Biochemist: The starting design is a nanobody: QVQLVESGGGMVQPGGSLRLSCAASGFKIRIRDMSWVRRAPGKGPEWVSTIIAFRRTTSYADSVKGRFTISRDNAKNTLYLQMNSLKPEDTALYYCATPEYDDDGEQMHWGQGTQVTVSS

Its target is a beta-lactamase from Armatimonas: MSELFDKNFPGEGGGAVTVVGSHIARFGVGLDQRVVPCSTFKIVLAHLALEAKLVKGPDELWKFTGKKSGRKEWDRDLSLRTALETSAEWYFQQVARKLGAERLRAGVKKIGYGSGWSGKDPALAWHDGTITISPVEHVLLMQRLSAGTWPFPLELQNTVKKCLAYSVDSNVTLWGKTGSSGKGKDGRSLGWYVGAFSRQGETTAFAILRHAPGAIGPQVRERLVQRLTTPY

Backbone model:
């Protein structure tokens, strides 16, 4: 367990928090600092979309009609599942617009998500600094989601986790969501990876954040996955 | 050390088929997004297809949809591109590509390419 994480993981300006049962472990830096969640907030948006019945299920396609982003994996018809897999911005902006500010704010409040949401434009919520969360707060939410104790029906929570889940190898499963910011004024960016993995019958919730030049979510995810897939 | 080695190119008549392979070493192919990119004579790179890390989710350029299929074999650590109904405009040097993430961000790795020529 301790060999998966250390004070240098996931790299400069980074840290991780893990939870196994009642045991919290802290590695590295920045663990109590609230920052924007970036695309990790799409876990919340996915739950709210299903709760509000904005989609009939995770595989219903929404037609792409907007401006091309240049990202081929986004510029196509998408379902909730494929939008989560690709972190497609237009899809979740439409979810947020269809929810509206009142339902988004109420949903964030009932989940107990970080700072709560103080913004006006729901389609900007995860970008504009009007909602923030620390790695410590985030891992506790991931532990609750892993246990099925978010304030949604269990089946709904399981649907979202299945959209985020994959088998890393024959004895390791993982579900999670990346988040990346653009380059800030100080040259630093955020790279998030949050979720849970199961290994040898033990489930570990995690929240991993790097705040540094060059930080991005896929980098953080790859570093975790590399540690999880080290051969015996 | 990351290496990508493409093979399976060749000369084929219009309407024919080819299967390209990309053998990867130095990393596990399942953990990264993998792409095919092509460069036609006198043109810049054109994205062809991507398969998402850990997923069966695929995407294709409009010019190849319905004719090309990307896949991978995690046990052989090999990426494939099945190309059917080939046209002269598919003539190009085909590369596989993958992002590598270091402390400074994303860097793209490319193989040497394999030539596909479609002519009568």
């Amino acid at each position: 367990m301790s060999e998966l994480f250390d004070k240098n993981f996931p790299g400069e300006g980074g840290g991780a928090v893990t939870v196994v049962g009642s045991h919290i472990a802290r590695f590295g830096v920045g663990l109590d600092q609230r920052v924007v969640p970036c695309s990790t907030f799409k876990i919340v948006l996915a739950h709210l979309a299903l709760e509000a019945k904005l989609v009939k299920g995770p595989d219903e396609l929404w037609k792409f009609t907007g401006k091309k982003s240049g990202r081929k994996e986004w510029d196509r018809d998408l379902s909730l599942r494929t939008a989560l897999e690709t972190s497609a911005e237009w899809y979740f902006q439409q979810v947020a617009r269809k929810l509206g500010a009142e339902r988004l704010r109420a949903g964030v409040k009932k989940i107990g998500y970080g700072s709560g949401w103080s913004g006006k434009d729901p389609a900007l919520a995860w970008h504009d600094g009007t909602i923030t969360i620390s790695p410590v707060e985030h891992v506790l939410l991931m532990q609750r989601l892993s246990a099925g104790t978010w304030p949604f029906p269990l089946e709904l929570q399981n649907t979202v986790k299945k959209c985020l889940a994959y088998s890393v190898d024959s004895n390791v499963t993982l579900w999670g969501k990346t988040g990346s910011s653009g380059k800030g004024k100080d040259g630093r960016s955020l790279g998030w990876y949050v979720g849970a993995f199961s290994r040898q019958g033990e489930t570990t919730a995690f929240a991993i954040l790097r705040h540094a030049p060059g930080a991005i979510g896929p980098q953080v995810r790859e570093r975790l996955v590399q540690r999880l897939t080290t051969p015996y | 050390q990351v290496q990508l080695v493409e093979s399976g190119g060749g000369m084929v008549q219009p309407g024919g088929s080819l299967r390209l392979s990309c053998a990867a070493s130095g990393f596990k192919i399942r953990i990264r997004d993998m792409s095919w990119v092509r460069r036609a004579p006198g043109k810049g790179p054109e994205w062809v297809s991507t398969i998402i890390a850990f997923r069966r989710t695929t995407s294709y350029a409009d010019s190849v949809k319905g004719r090309f299929t990307i896949s991978r074999d995690n046990a052989k650590n090999t990426l494939y591109l099945q190309m059917n109904s080939l046209k002269p405009e598919d003539t190009a040097l085909y590369y596989c590509a993958t992002p590598e993430y270091d402390d400074d961000g994303e860097q793209m790795h490319w193989g040497q390419g394999t030539q596909v020529t479609v002519s009568s």

How does the nanobody sit?

Structural biologist: All structures and outcomes here are computed rather than measured. Numbering runs sequentially along each chain. In CDR1, Ile31 lies against target Glu222 and Val225, while Arg32 forms a salt bridge with that glutamate. CDR2 covers target Glu85 and Tyr166, and CDR3 reaches target Arg210, Gln219 and Arg223. Each round mutates the template, meaning the best design so far.

Biochemist: Binder Arg55 pairs with target Glu85, touches Tyr166 and hydrogen-bonds to the backbone of Cys163 and Ala165. Does glycine in place of Arg55 strengthen, weaken or preserve binding?

Structural biologist: Strengthens, by this estimate, and Gly55 enters the template. Glycine only grazes target Glu85, but binder Ile52 now meets that residue, and binder Phe54 reaches target Arg221. Removing a long side chain may let its neighbours settle closer.

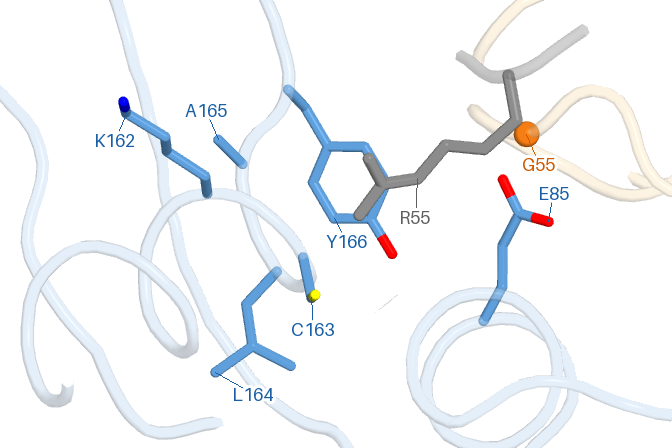
Glycine (orange) in place of Arg55 (gray), with target residues including Glu85 and Tyr166 in blue. Only one of the repeated predictions is pictured each time, with dashes for its possible hydrogen bonds; some don't hold up in repeat predictions, and the text doesn't count them.

Biochemist: Binder Asp103 forms salt bridges with target Arg210 and Arg223. Estimate whether tyrosine in its place improves, impairs or maintains binding.

Structural biologist: Likely impairs, so Asp103 stays. Tyrosine only brushes target Gln219 and Arg223. A neutral ring presumably cannot replace a negative charge between arginines.

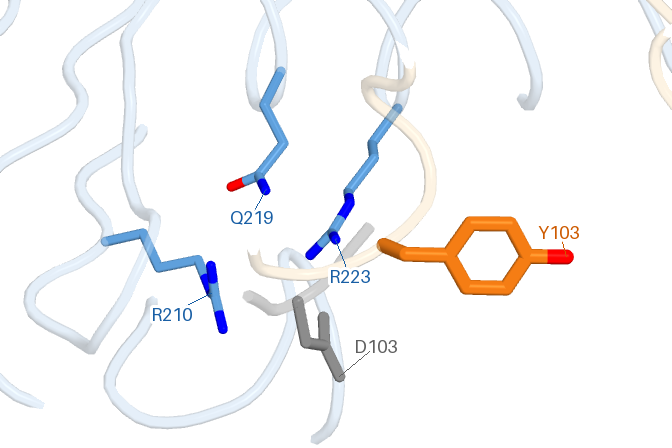
Tyrosine in place of Asp103, with target Arg210, Gln219 and Arg223.

Biochemist: Binder Arg56 hydrogen-bonds through its backbone to target Glu85. What happens with glycine in its place?

Structural biologist: Predicted binding stays about level, and the template keeps Arg56. Glycine has little contact with target Glu85, but the arginine side chain apparently contributes little.

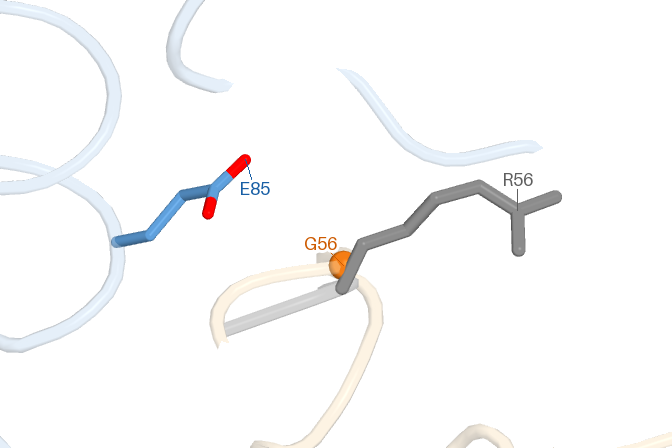
Glycine in place of Arg56, with target Glu85.

Biochemist: The backbone of binder Asp102 bonds to target Gln219. What is your best estimate for threonine in its place?

Structural biologist: Stronger binding, by this estimate, so Thr102 is carried forward. The bond persists, and binder Thr57 gains a backbone hydrogen bond to target Glu85. The local contacts don't explain the improvement.

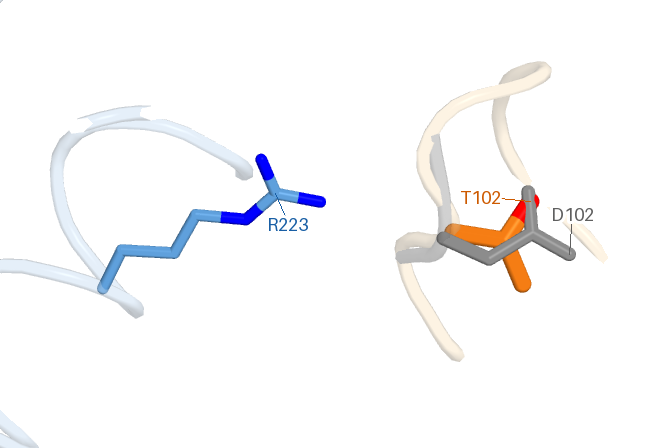
Threonine in place of Asp102, with target Arg223.

Biochemist: Binder Arg30 hydrogen-bonds to the backbone of target Val168. Does lysine in its place improve, impair or maintain binding?

Structural biologist: Likely maintains, and Arg30 stays. Lysine bonds to the backbone of target Ser167 and Val168, but binder Thr57 loses its new bond and binder Asp103 its bridge to target Arg210. Gains and losses may cancel.

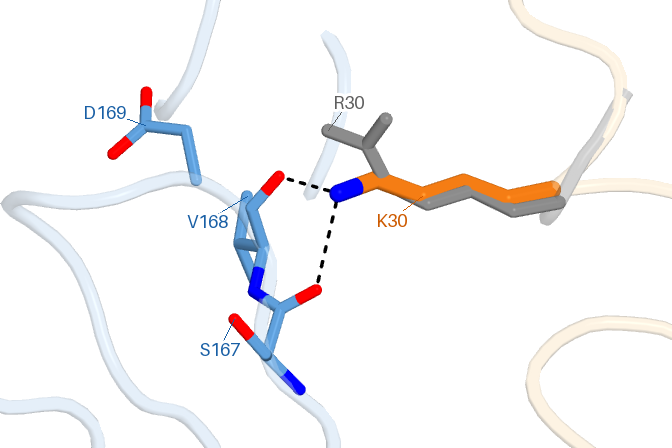
Lysine in place of Arg30, with target Ser167, Val168 and Asp169.

Biochemist: Binder Phe54 rests against target Tyr166, Arg221 and Val225. What happens with proline in its place?

Structural biologist: Predicted binding decreases, so Phe54 remains. Proline meets target Tyr166 and Ser167 only, and binder Arg56 and Thr57 lose their backbone bonds to target Glu85. The small, rigid ring probably covers less surface and reshapes CDR2.

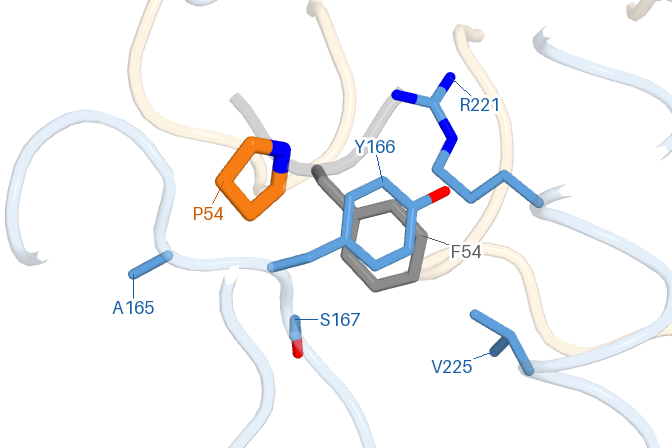
Proline in place of Phe54, with target Tyr166, Ser167, Arg221 and Val225.

Biochemist: Binder Arg32 lies along target Glu222 and pairs with its charge. Would asparagine in its place strengthen, weaken or preserve binding?

Structural biologist: Weakens it greatly, by this estimate, and Arg32 stays. The variant cannot be placed reliably on the target. That suggests the salt bridge is an anchor, which short, neutral asparagine cannot supply.

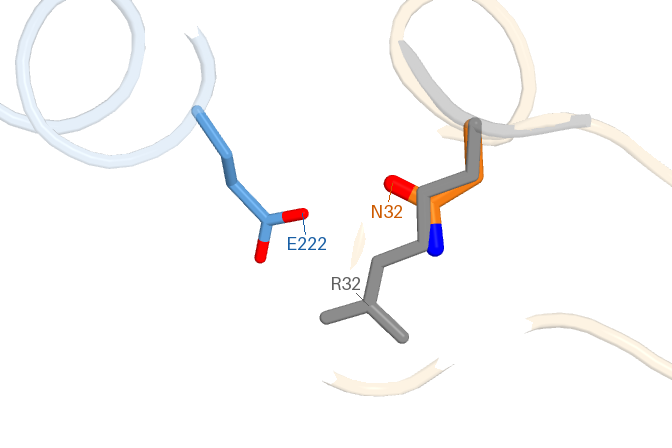
Asparagine in place of Arg32, overlaid on the template's pose, with target Glu222.

Biochemist: Binder Tyr101 covers target Ile216, Pro218 and Gln219. Estimate the effect of valine in its place.

Structural biologist: It likely impairs binding, so Tyr101 is kept. Valine still contacts target Ile216 and Gln219 but misses Pro218, perhaps because it is short and branched.

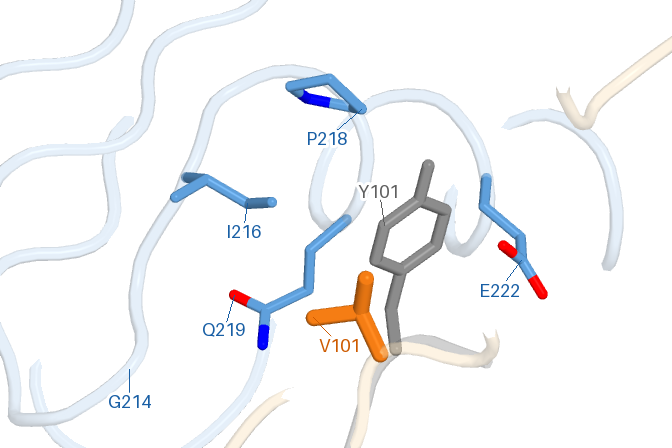
Valine in place of Tyr101, with target Ile216, Pro218 and Gln219.

Biochemist: Binder Gly26, in CDR1, has no consistent target contact. What happens with leucine in its place?

Structural biologist: Computed binding stays put, as does the template. Leucine finds no lasting partner either, so its bulk seems unused. Binder Asp103 loses its bridge to target Arg210 without evident cost.

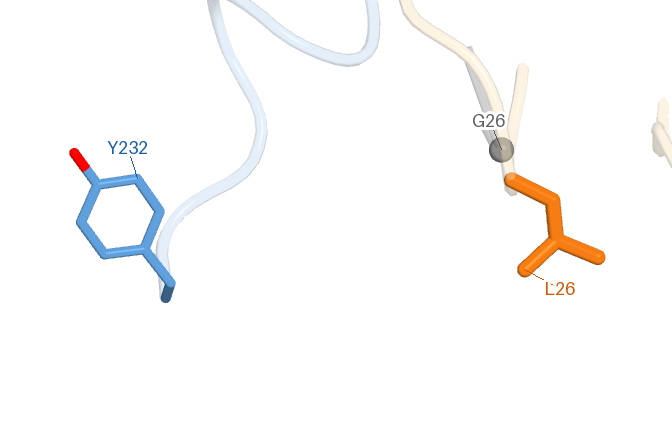
Leucine in place of Gly26, with target Tyr232.

Biochemist: Binder Arg30 still bonds to the backbone of target Val168. What is your estimate for phenylalanine in its place?

Structural biologist: Much stronger binding is predicted, and Phe30 joins the template. Its ring nestles against target Tyr166, Val168 and Val225, a hydrophobic patch that probably suits it better than a charged side chain. Binder Lys28 also gains a hydrogen bond to the backbone of target Thr230, and binder Arg72 one to target Tyr166.

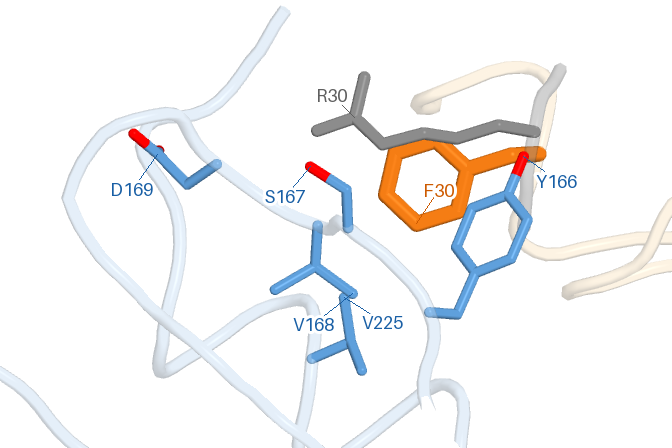
Phenylalanine in place of Arg30, with target Tyr166, Val168 and Val225.

Biochemist: Binder Ile31 leans on target Glu222. Estimate whether arginine in its place improves, impairs or maintains binding.

Structural biologist: Likely impairs it severely, so Ile31 stays. No dependable arrangement emerges, leaving no contacts to interpret. Despite the nearby negative charge, arginine may simply be too long to fit.

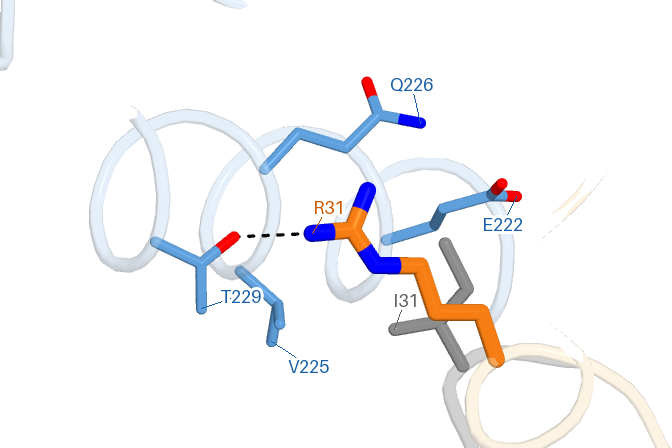
Arginine in place of Ile31, with target Glu222, Val225, Gln226 and Thr229.

Biochemist: Binder Phe30 sits against target Tyr166, Val168 and Val225. What happens with asparagine in its place?

Structural biologist: Predicted binding falls sharply, and Phe30 remains. Asparagine merely skims target Ser167 and Val168, while binder Lys28 lets go of target Thr229 and Thr230. A small polar group probably leaves the hydrophobic patch uncovered.

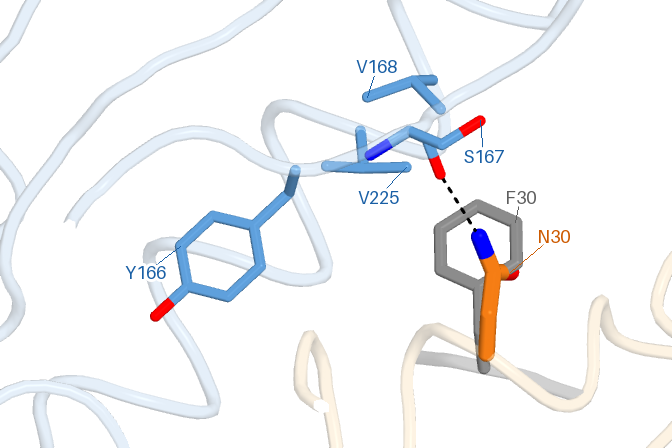
Asparagine in place of Phe30, with target Tyr166, Ser167, Val168 and Val225.

Biochemist: Binder Asp103 bridges target Arg210 and Arg223. Would threonine in its place strengthen, weaken or preserve binding?

Structural biologist: Weakens, by this estimate, so Asp103 stays. The salt bridges vanish, and binder Tyr101 and Thr102 lose their backbone bonds to target Gln219. With both threonine and tyrosine falling short, charge seems to matter more than size.

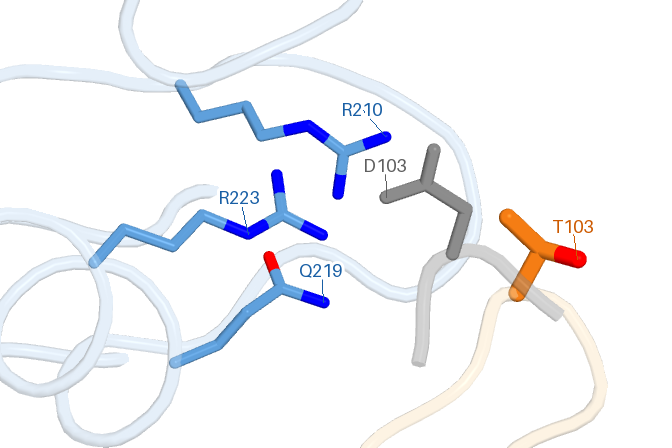
Threonine in place of Asp103, with target Arg210, Gln219 and Arg223.

Biochemist: Binder Tyr101 now touches target Ile216 and Pro218, with a backbone bond to Gln219. Estimate the effect of glutamine in its place.

Structural biologist: It likely maintains binding, and the template keeps Tyr101. Glutamine retains target Ile216 and the backbone bond. It misses target Pro218 just as valine does, so that loss alone cannot explain valine's result. Branching near the backbone may be the difficulty.

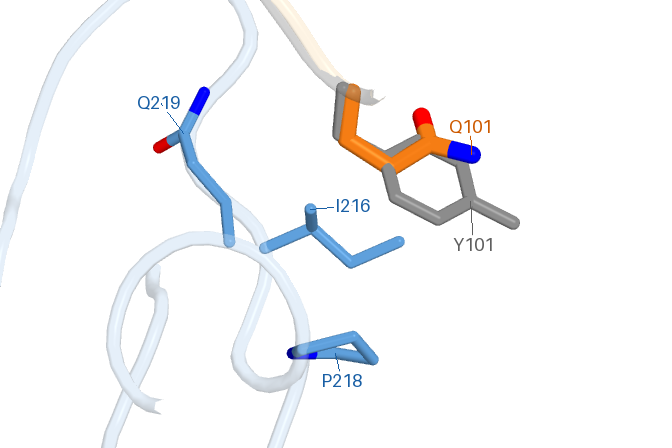
Glutamine in place of Tyr101, with target Ile216, Pro218 and Gln219.

Biochemist: Binder Thr57 hydrogen-bonds to target Glu85 through side chain and backbone, and touches target Thr86. What happens with lysine in its place?

Structural biologist: Predicted binding drops steeply, so Thr57 stays. Lysine lies instead against target Thr82 and the positively charged Arg76, while binder Phe30 and Phe54 lose target Val168. Lost hydrogen bonds and charge repulsion probably unsettle the interface.

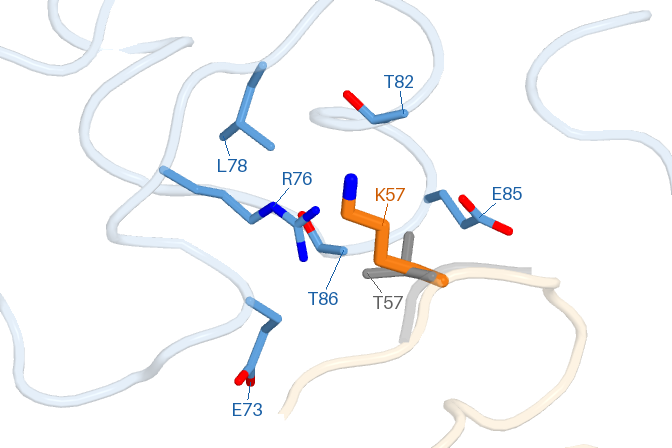
Lysine in place of Thr57, with target Arg76, Thr82, Glu85 and Thr86.

Biochemist: Which design comes out best overall?

Structural biologist: The one carrying Phe30, Gly55 and Thr102, with a confidently modelled interface and far better predicted binding than the start: QVQLVESGGGMVQPGGSLRLSCAASGFKIFIRDMSWVRRAPGKGPEWVSTIIAFGRTTSYADSVKGRFTISRDNAKNTLYLQMNSLKPEDTALYYCATPEYTDDGEQMHWGQGTQVTVSS

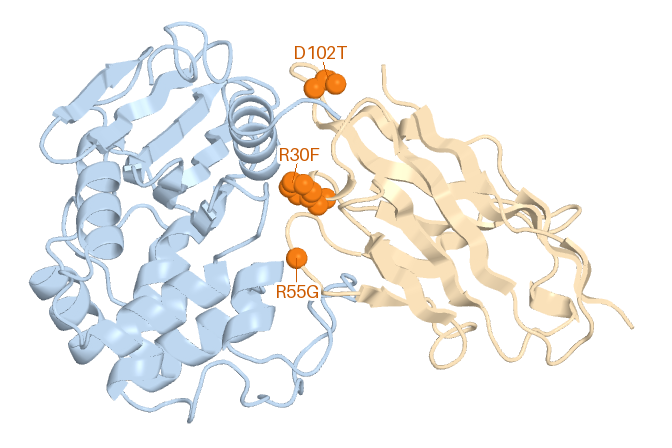
The whole complex, with the target pale blue, the binder pale orange and the side chains that differ from the start as orange spheres.

Biochemist: What does this target want from a binder?

Structural biologist: The predictions favor large hydrophobic rings at binder positions 30 and 54, covering target Tyr166, Val168 and Val225. Around them, they favor matched polar partners: arginine at 32 for target Glu222, aspartate at 103 for target Arg210 and Arg223, and threonine at 57 for target Glu85. Glycine is preferred to arginine at 55, even at the price of a salt bridge, and threonine to aspartate at 102. Position 101 accepts tyrosine or glutamine.

In the binder, they argue against asparagine at 30 or 32, long positive side chains at 31 or 57, proline at 54, valine at 101 and loss of the negative charge at 103.